User: The target is FK506-binding protein 2 from Saccharomycetales: MLSQIWILFTFMVCVIASKSKSDGLKFEITKKIPISKCKLKALPGDMVSVHYTGSLAENGKVFDSSLRRNEPIQFKLGAGQVIAGWEQGITGMCLGEKRTLHIPPELAYGSRGAGGVIPPNAVLDFDVELVDIARN

The starting design is an antibody Fv: VH: EVQLVQSGAEVKKPGSSVKVSCKASGGSSGSLYISWVRQAPGQGLEWMGVIVAIVDAINYAQKFQGRVTITADESTSTAYMELSSLRSEDTAVYYCARESLLLIGSFYWGQGTLVTVSS VL: NFMLTQPHSVSESPGKTVTISCTRSSGNIGSSWVQWYQQRPGSAPTTVIYEDNKRPSGVPDRFSGSIDSSSNSASLTISGLKTEDEADYYCQSFDSSTGYWVFGGGTKLTVL

A model of the two together, with the target as the first chain:
């Protein structure tokens, strides 16, 4: 029950921020971790391991996924190693949490896209699961 | 760190085919987005095609359409390029190259595979 | 469908600065990212610039990239030239409609 309230609050805050200034990152928690079981949250400076599936919001076409290889991507959070929408959307996740990230082009690949795989001005959807945090 | 390790050099006769492998290893780099690029002796880089394994999407450069086949085996993290009906002008070093969409600045090249076509 | 044109060769003395141009024949240079690759003799290419002006980890800051919309070109600038910079340099971009890689013809840099 408490995790449901927390999820709703997070969702409402994300939506309100989008309406107040400009479209920004939006997300839904798709697997919640109860507050009492959330012993570790991803913070800037952490080495995180993330399973993901990325798709184009316009048509649902998948362009990348870690699941076919069953090998999560690893990166240092807050170090500019990934697109800004990931930096924002993964920070604060509980270990084991899943989210769907709705990433506007300004927080992804912008007007130029990426390598003919991501068209110009694409809105991206990512299903993400935080599977590990290594903190020094 | 991601490494791309290609199969060894080959000597082929005209009219035959060659299949070069490219194994991705080390680190986490996401799905296999593998381009194949060749370089004839004394010449520049020439793009041959790309595979995006997750969506089974393949694009071939028009010059190679009909002679090149690019495949991938995600279970072994290996991409393959096969070039058929070999000619002497296909003598080149063949490279695989990988770009990660998510890991900014992650551009990797294999060591190259020399294919010599001679009778 | 566009070409990227580079000078065939450039030369310069150690410690000096060189700029290698990459001119796009049609469409806007700024519509797709530009990469720069260094290839030393007998070696595979390595990336020295990606996304127009960014350096991969380990690439010295004396390598820089830029875009000039008015001349429809990209440039690689190498300051403080060292003899180890002697190599072939290729620009590369994308055809945004097809995802095709487009390479420039390459520039041989000689450090005298």
């Amino acid at each position: 029950m408490l995790s449901q309230i927390w999820i709703l609050f997070t969702f409402m805050v994300c939506v309100i921020a989008s309406k107040s200034k400009s479209d920004g990152l939006k997300f839904e928690i798709t697997k919640k971790i109860p507050i009492s079981k959330c012993k570790l949250k991803a913070l800037p400076g952490d080495m995180v391991s993330v399973h993901y599936t990325g798709s184009l919001a316009e048509n649902g076409k998948v362009f990348d996924s870690s699941l076919r290889r069953n090998e999560p991507i690893q990166f240092k959070l807050g170090a500019g190693q990934v697109i800004a929408g990931w930096e924002q959307g993964i920070t604060g996740m509980c270990l084991g949490e899943k989210r769907t990230l709705h990433i506007p082009p300004e927080l992804a690949y912008g007007s130029r896209g990426a390598g003919g795989v991501i068209p110009p001005n694409a809105v991206l959807d990512f299903d993400v699961e935080l599977v590990d945090i290594a903190r020094n | 760190e991601v490494q791309l390790v290609q199969s060894g050099a080959e000597v082929k006769k005209p009219g035959s085919s060659v299949k070069v492998s490219c194994k991705a290893s080390g680190g986490s780099s996401g799905s296999l987005y593998i381009s194949w690029v060749r370089q004839a002796p004394g010449q520049g880089l020439e793009w041959m095609g790309v595979i995006v394994a997750i969506v089974d999407a393949i694009n071939y450069a028009q010059k190679f359409q009909g002679r090149v086949t690019i495949t991938a085996d995600e279970s072994t993290s290996t991409a393959y390029m096969e070039l058929s009906s070999l000619r002497s002008e296909d003598t080149a070093v063949y490279y695989c190259a990988r770009e990660s969409l998510l890991l900014i600045g992650s551009f990797y090249w294999g060591q190259g595979t020399l294919v010599t076509v001679s009778s | 469908n566009f070409m990227l044109t580079q000078p065939h060769s450039v030369s310069e003395s150690p410690g000096k600065t060189v700029t290698i141009s990459c001119t796009r024949s049609s469409g806007n240079i700024g519509s797709s990212w530009v990469q720069w690759y260094q290839q030393r003799p007998g070696s595979a290419p390595t990336t020295v610039i990606y996304e127009d002006n960014k350096r991969p980890s380990g690439v010295p800051d004396r390598f820089s990239g830029s875009i000039d919309s008015s001349s429809n070109s990209a440039s690689l600038t190498i300051s403080g030239l060292k003899t180890e910079d002697e190599a072939d340099y290729y620009c590369q971009s994308f055809d945004s409609s097809t995802g095709y890689w487009v390479f420039g013809g390459g520039t041989k840099l000689t450090v005298l």

How does it sit on the target?

Reply: All structures and outcomes here are computed rather than measured, so real binding may differ. H: and L: mark the heavy and light chains, target residues have no prefix, and numbering is sequential along each chain.

CDR-H3 places H:L102 in a hydrophobic pocket lined by Y52, I73, I83, W86 and F126, while its backbone hydrogen-bonds to Y109 and Q81. CDR-H1 and CDR-H2 lie along the stretch from V62 to I73. The light chain meets the loop from R112 to G115.

User: How does L:S31M change affinity for the target?

Reply: L:S31, in CDR-L1, only grazes R112. Predicted affinity is about unchanged, so the start remains the running best. Methionine makes the same glancing contact, apparently finding nowhere to bury its longer side chain.

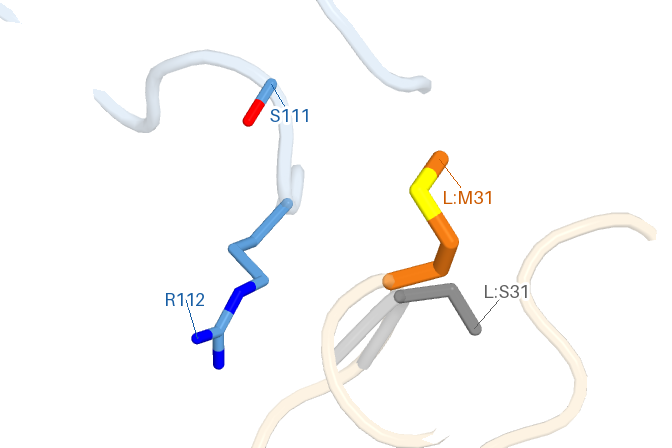
L:S31M beside S111 and R112, with the old side chain gray, the new one orange and target residues blue. These views use one predicted model apiece and draw its polar contacts as dashes; a bond that most other predictions lack is treated as absent in the text.

User: What happens to binding in the H:L102I+H:I104L mutant?

Reply: H:L102 occupies the pocket, and H:I104 rests against Q81 and V82. Predicted binding goes up, making this the running best. H:I102 keeps the pocket contacts except I83, which H:L104 picks up while retaining the backbone bond to Q81. Elsewhere, H:I54 gains V62 and H:S31 loses its side-chain bond to D64. Shifting the branch points may improve the hydrophobic fit, though neither edit can be credited alone.

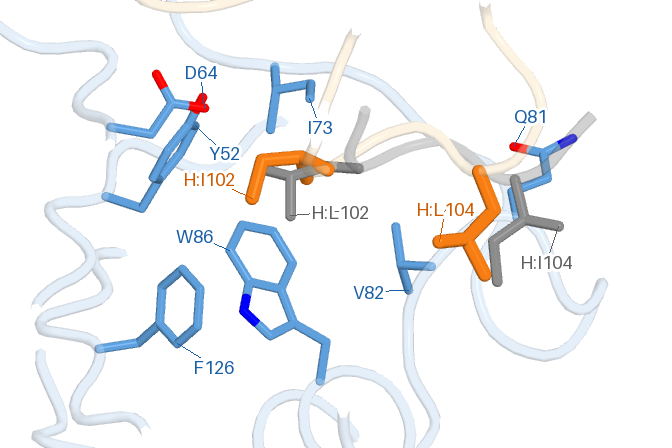
H:L102I+H:I104L among Y52, I73, Q81, V82, W86 and F126.

User: Is binding gained or reduced with H:V55A?

Reply: In the running best, H:V55 of CDR-H2 just brushes V62 and F63. A gain is predicted, and the edit is carried forward. Alanine only skims K61 and V62, so the contacts don't explain the improvement.

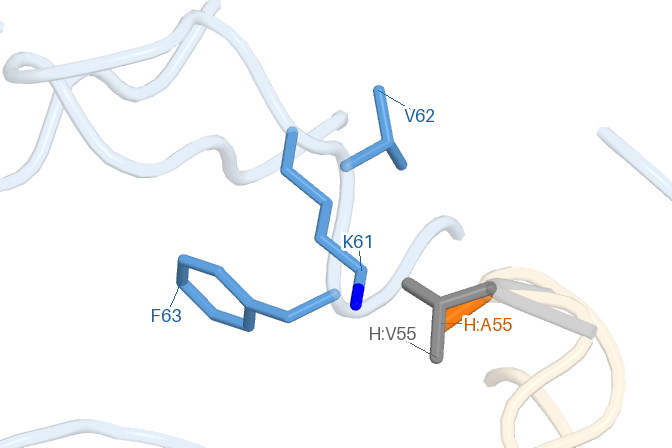
H:V55A near K61, V62 and F63.

User: Briefly: H:S28N and binding?

Reply: H:S28, in CDR-H1, now hydrogen-bonds to R69 through its backbone. Essentially no effect is predicted, so serine stays. Asparagine makes the same bond, which presumably depends little on the side chain.

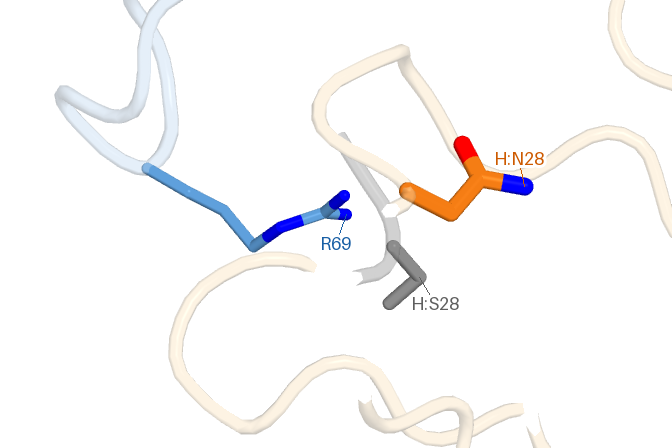
H:S28N beside R69.

User: How does H:I54A+H:L101W change affinity?

Reply: H:I54, in CDR-H2, lies across V62 to S65 and R68, while H:L101 touches V117 and bonds to Y109 through its backbone. Predicted affinity falls sharply, and the pair is dropped. Alanine keeps only D64 and a backbone bond to R68. Tryptophan adds packing against F63, D64 and Y109, but H:S31, H:Y33 and H:S77 lose contacts. Lost packing, crowding by the large ring, or both may outweigh new links from H:A53 and H:D56 to R68.

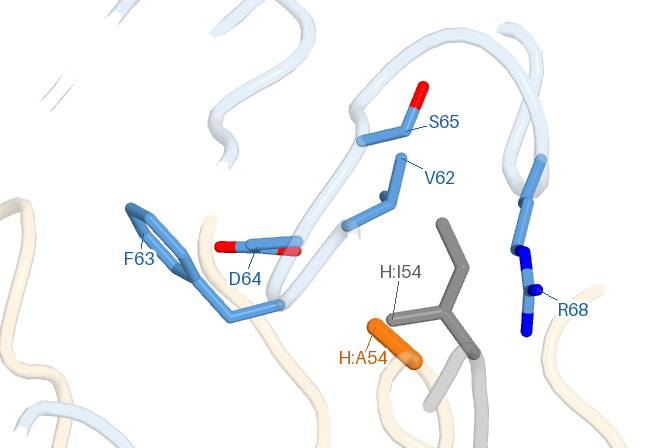
H:I54A with V62, F63, D64, S65 and R68.

User: What happens to binding in the L:W33A mutant?

Reply: The framework residue L:W33 leans on R112 and hydrogen-bonds to the G113 backbone. Binding is expected to stay put, and the running best stands. Alanine loses that bond and scarcely reaches R112, suggesting that the ring's contacts add little overall.

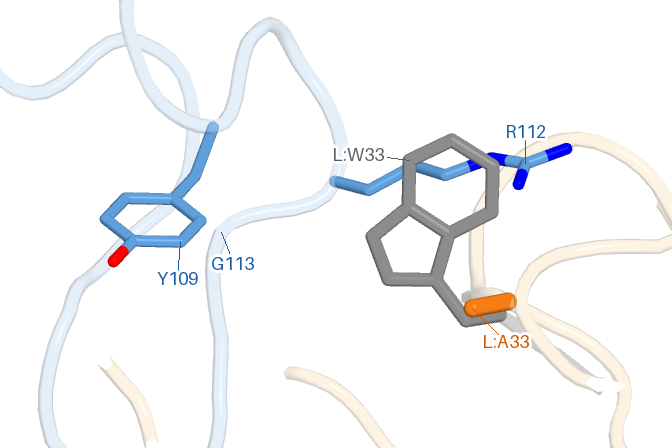
L:W33A with Y109, R112 and G113.

User: Is binding gained or reduced with L:F94Y?

Reply: L:F94, in CDR-L3, sits against G115. Predicted binding is about the same, so phenylalanine stays. Tyrosine has no lasting target contact, which suggests that this touch on G115 is dispensable.

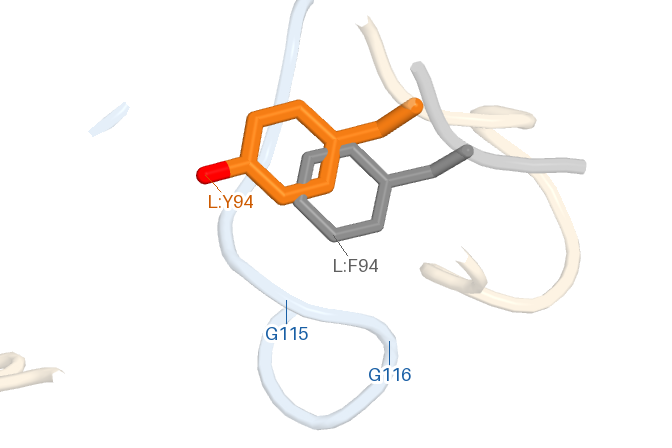
L:F94Y near G115 and G116.

User: Briefly: H:I102H+L:W33L and binding?

Reply: H:I102 nestles among Y52, I73, W86 and F126, and L:W33 meets R112 and G113. Predicted binding is severely impaired, and neither edit is kept. The mutant cannot be placed reliably, so its contacts are unknown. Since L:W33 tolerates alanine, polar histidine in the hydrophobic pocket is the likelier cause.

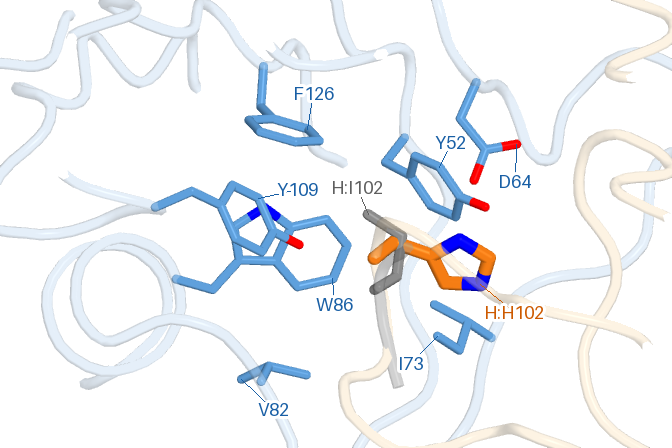
H:I102H with Y52, I73, W86 and F126.

User: How does H:S28Y+L:S32Y change affinity?

Reply: H:S28 has its backbone bond to R69, and L:S32 of CDR-L1 grazes R112. Modelled affinity hardly moves, so both serines stay. H:Y28 keeps the bond and lies against R69, H:S29 gains a bond to the E71 backbone, and L:Y32 remains marginal. These added contacts may be too exposed to matter.

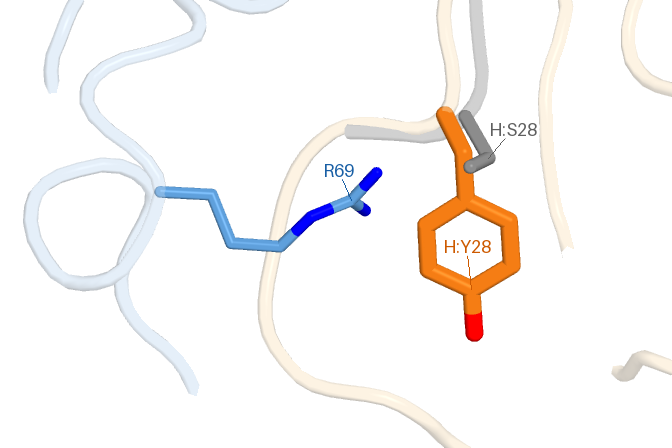
H:S28Y beside R69.

User: What happens to binding in the L:G30T mutant?

Reply: The backbone of L:G30, in CDR-L1, hydrogen-bonds to R112. Predicted binding holds level, and glycine stays. Threonine preserves the bond, apparently fitting without adding anything.

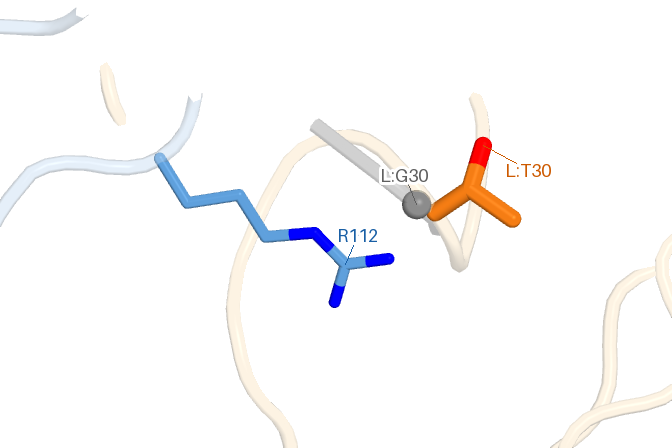
L:G30T beside R112.

User: Is binding gained or reduced with H:G30N+H:I54R?

Reply: H:G30, in CDR-H1, makes a backbone bond to R69, and H:I54 covers V62 to S65 and R68. Predicted binding is greatly reduced, so the running best stands. Asparagine loses the bond, only brushing R69 and I73, and H:S31 loses its backbone bond to D64. Arginine touches only R68, bringing positive charges together. Repulsion and lost contacts plausibly both hurt, even though H:R98 no longer sits close to the like-charged R69.

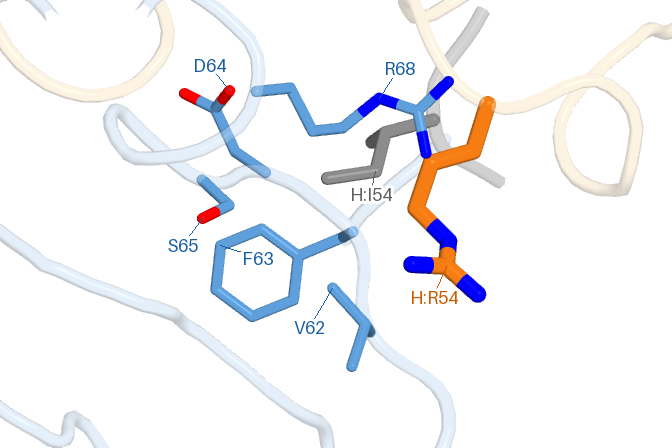
H:I54R with V62, F63, D64, S65 and R68.

User: Briefly: H:Y33E+L:S31F and binding?

Reply: H:Y33, in CDR-H1, rests on V117 and bonds to the G115 backbone, while L:S31 skims R112. The pair impairs predicted binding and is dropped. Glutamate hardly reaches V117, phenylalanine still only skims R112, and H:G30 loses its R69 bond. As L:S31 accepts methionine, trading a ring for a charge beside nonpolar V117 is the likelier problem.

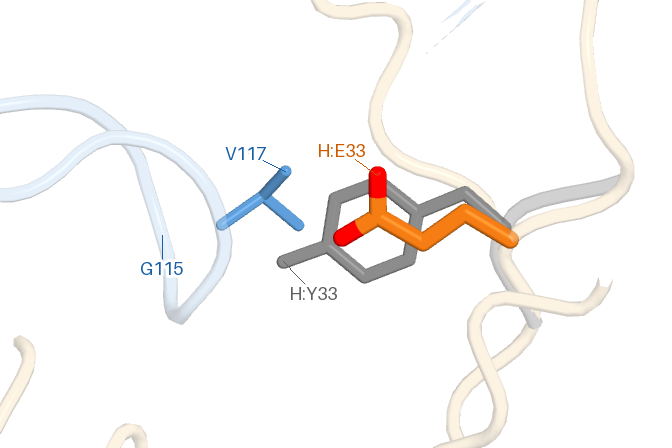
H:Y33E near G115 and V117.

User: How does H:L101I+H:L103V change affinity?

Reply: In CDR-H3, H:L101 contacts V117 and Y109, and H:L103 lies against I73. Computed affinity is lower, so both leucines stay. Isoleucine keeps those contacts and adds packing with F63 and Y109, while valine still meets I73. The contacts don't explain the loss, though branching next to the backbone might strain the loop.

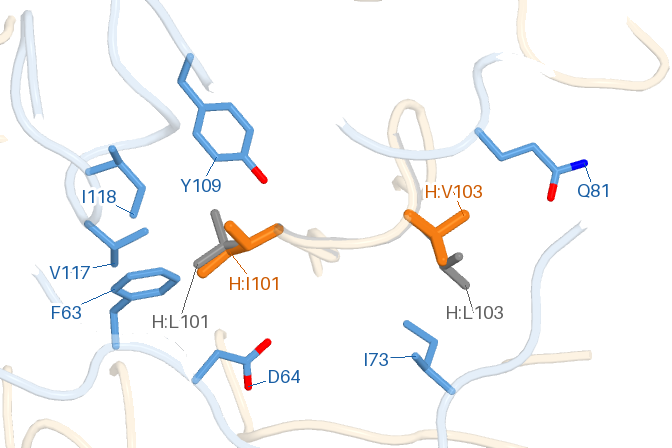
H:L101I+H:L103V with F63, I73, Y109 and V117.

User: What happens to binding in the H:G30Q+H:I102Y mutant?

Reply: H:G30 bonds to R69, and H:I102 fills the pocket. Predicted binding drops steeply, and neither edit is kept. No dependable bound arrangement emerges. Tyrosine may be too large or polar for the pocket, and glutamine may disturb CDR-H1, but their effects can't be separated.

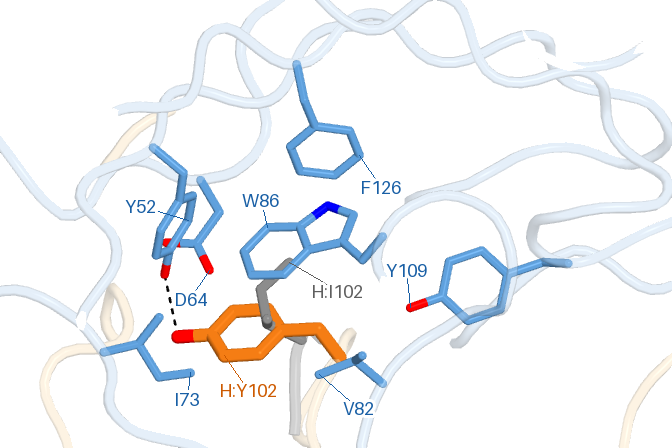
H:I102Y with Y52, I73, W86 and F126.

User: Is binding gained or reduced with H:G30N+H:I102L?

Reply: The old residues again supply the R69 bond and the pocket contacts. A large reduction is predicted, leaving the running best in place. Leucine touches the same pocket residues as isoleucine, whereas asparagine loses the bond and sits loosely near Y52, D64, R69 and I73. Suspicion falls on replacing glycine, as every mutant doing so fares badly, but leucine may share the cost.

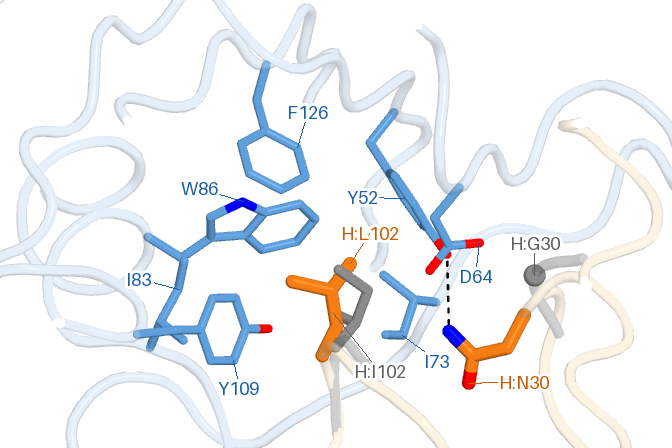
H:G30N+H:I102L with Y52, D64, I73, W86 and F126.

User: Briefly: H:E99S+L:G99K and binding?

Reply: H:E99, in CDR-H3, has no persistent target contact, and L:G99, in CDR-L3, grazes G116. The pair improves predicted binding and becomes the running best. Serine likewise stays clear of the target, lysine only grazes G116, and H:Y33 loses its contact with V117. Both edits make the binder's net charge more positive, but the contacts offer no explanation.

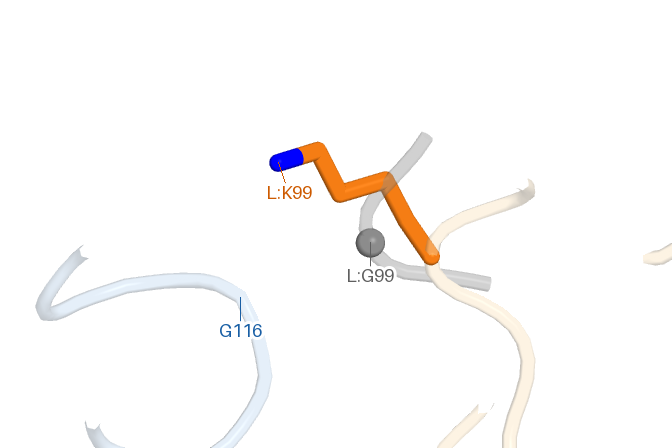
L:G99K near G116.

User: How does H:I102N change affinity?

Reply: H:I102 is surrounded by Y52, I73, W86 and F126. Predicted affinity is far lower, so isoleucine stays. Asparagine keeps I73 and W86 but loses Y52 and F126, and contacts gained by H:Y33 with V117 and L:W101 with G115 don't compensate. This lone edit is the clearest sign that the pocket prefers a nonpolar side chain.

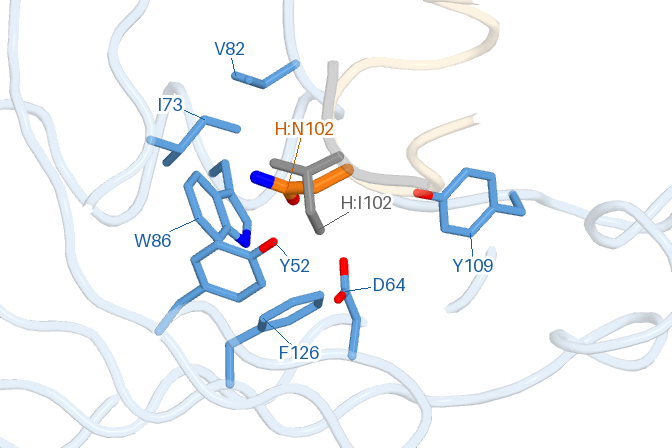
H:I102N with Y52, I73, W86 and F126.

User: Which design is best overall?

Reply: The one carrying H:V55A+H:E99S+H:L102I+H:I104L+L:G99K. It is predicted to bind far better than the start, with a confidently modelled interface.

Its sequence is: VH: EVQLVQSGAEVKKPGSSVKVSCKASGGSSGSLYISWVRQAPGQGLEWMGVIVAIADAINYAQKFQGRVTITADESTSTAYMELSSLRSEDTAVYYCARSSLILLGSFYWGQGTLVTVSS VL: NFMLTQPHSVSESPGKTVTISCTRSSGNIGSSWVQWYQQRPGSAPTTVIYEDNKRPSGVPDRFSGSIDSSSNSASLTISGLKTEDEADYYCQSFDSSTKYWVFGGGTKLTVL

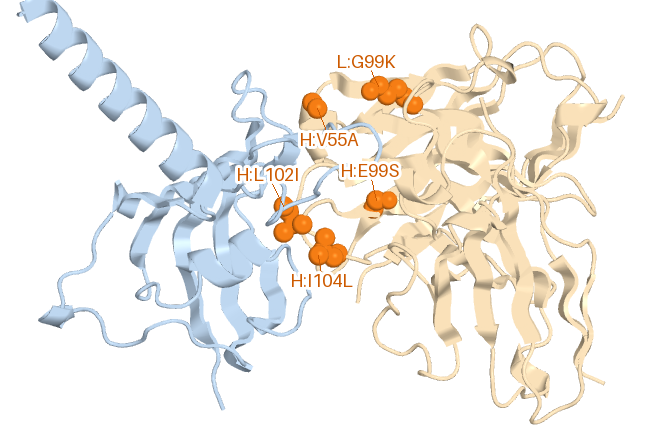
The final complex, with the target pale blue, the binder pale orange and side chains that differ from the start as orange spheres.

User: What does this target want from a binder?

Reply: The predictions favor an aliphatic CDR-H3 tip: H:I102 in the pocket, with leucines at H:101 against V117, H:103 against I73 and H:104 along Q81 to I83. Beside it, they favor hydrophobic H:I54 over V62 to S65, glycine at H:30 and tyrosine at H:33, although that evidence comes from paired edits. Small H:A55 and the H:S99 and L:K99 pair help for unclear reasons. Salt bridges from H:E74 to R68 and L:D52 to R112 persist but are untested.

Substitutions at H:28, L:30 to L:33 and L:94 appear to matter little. The predictions argue against polar or bulky residues in the pocket, a positive charge at H:54 beside R68, and replacing H:L101 and H:L103 together with side chains that branch next to the backbone.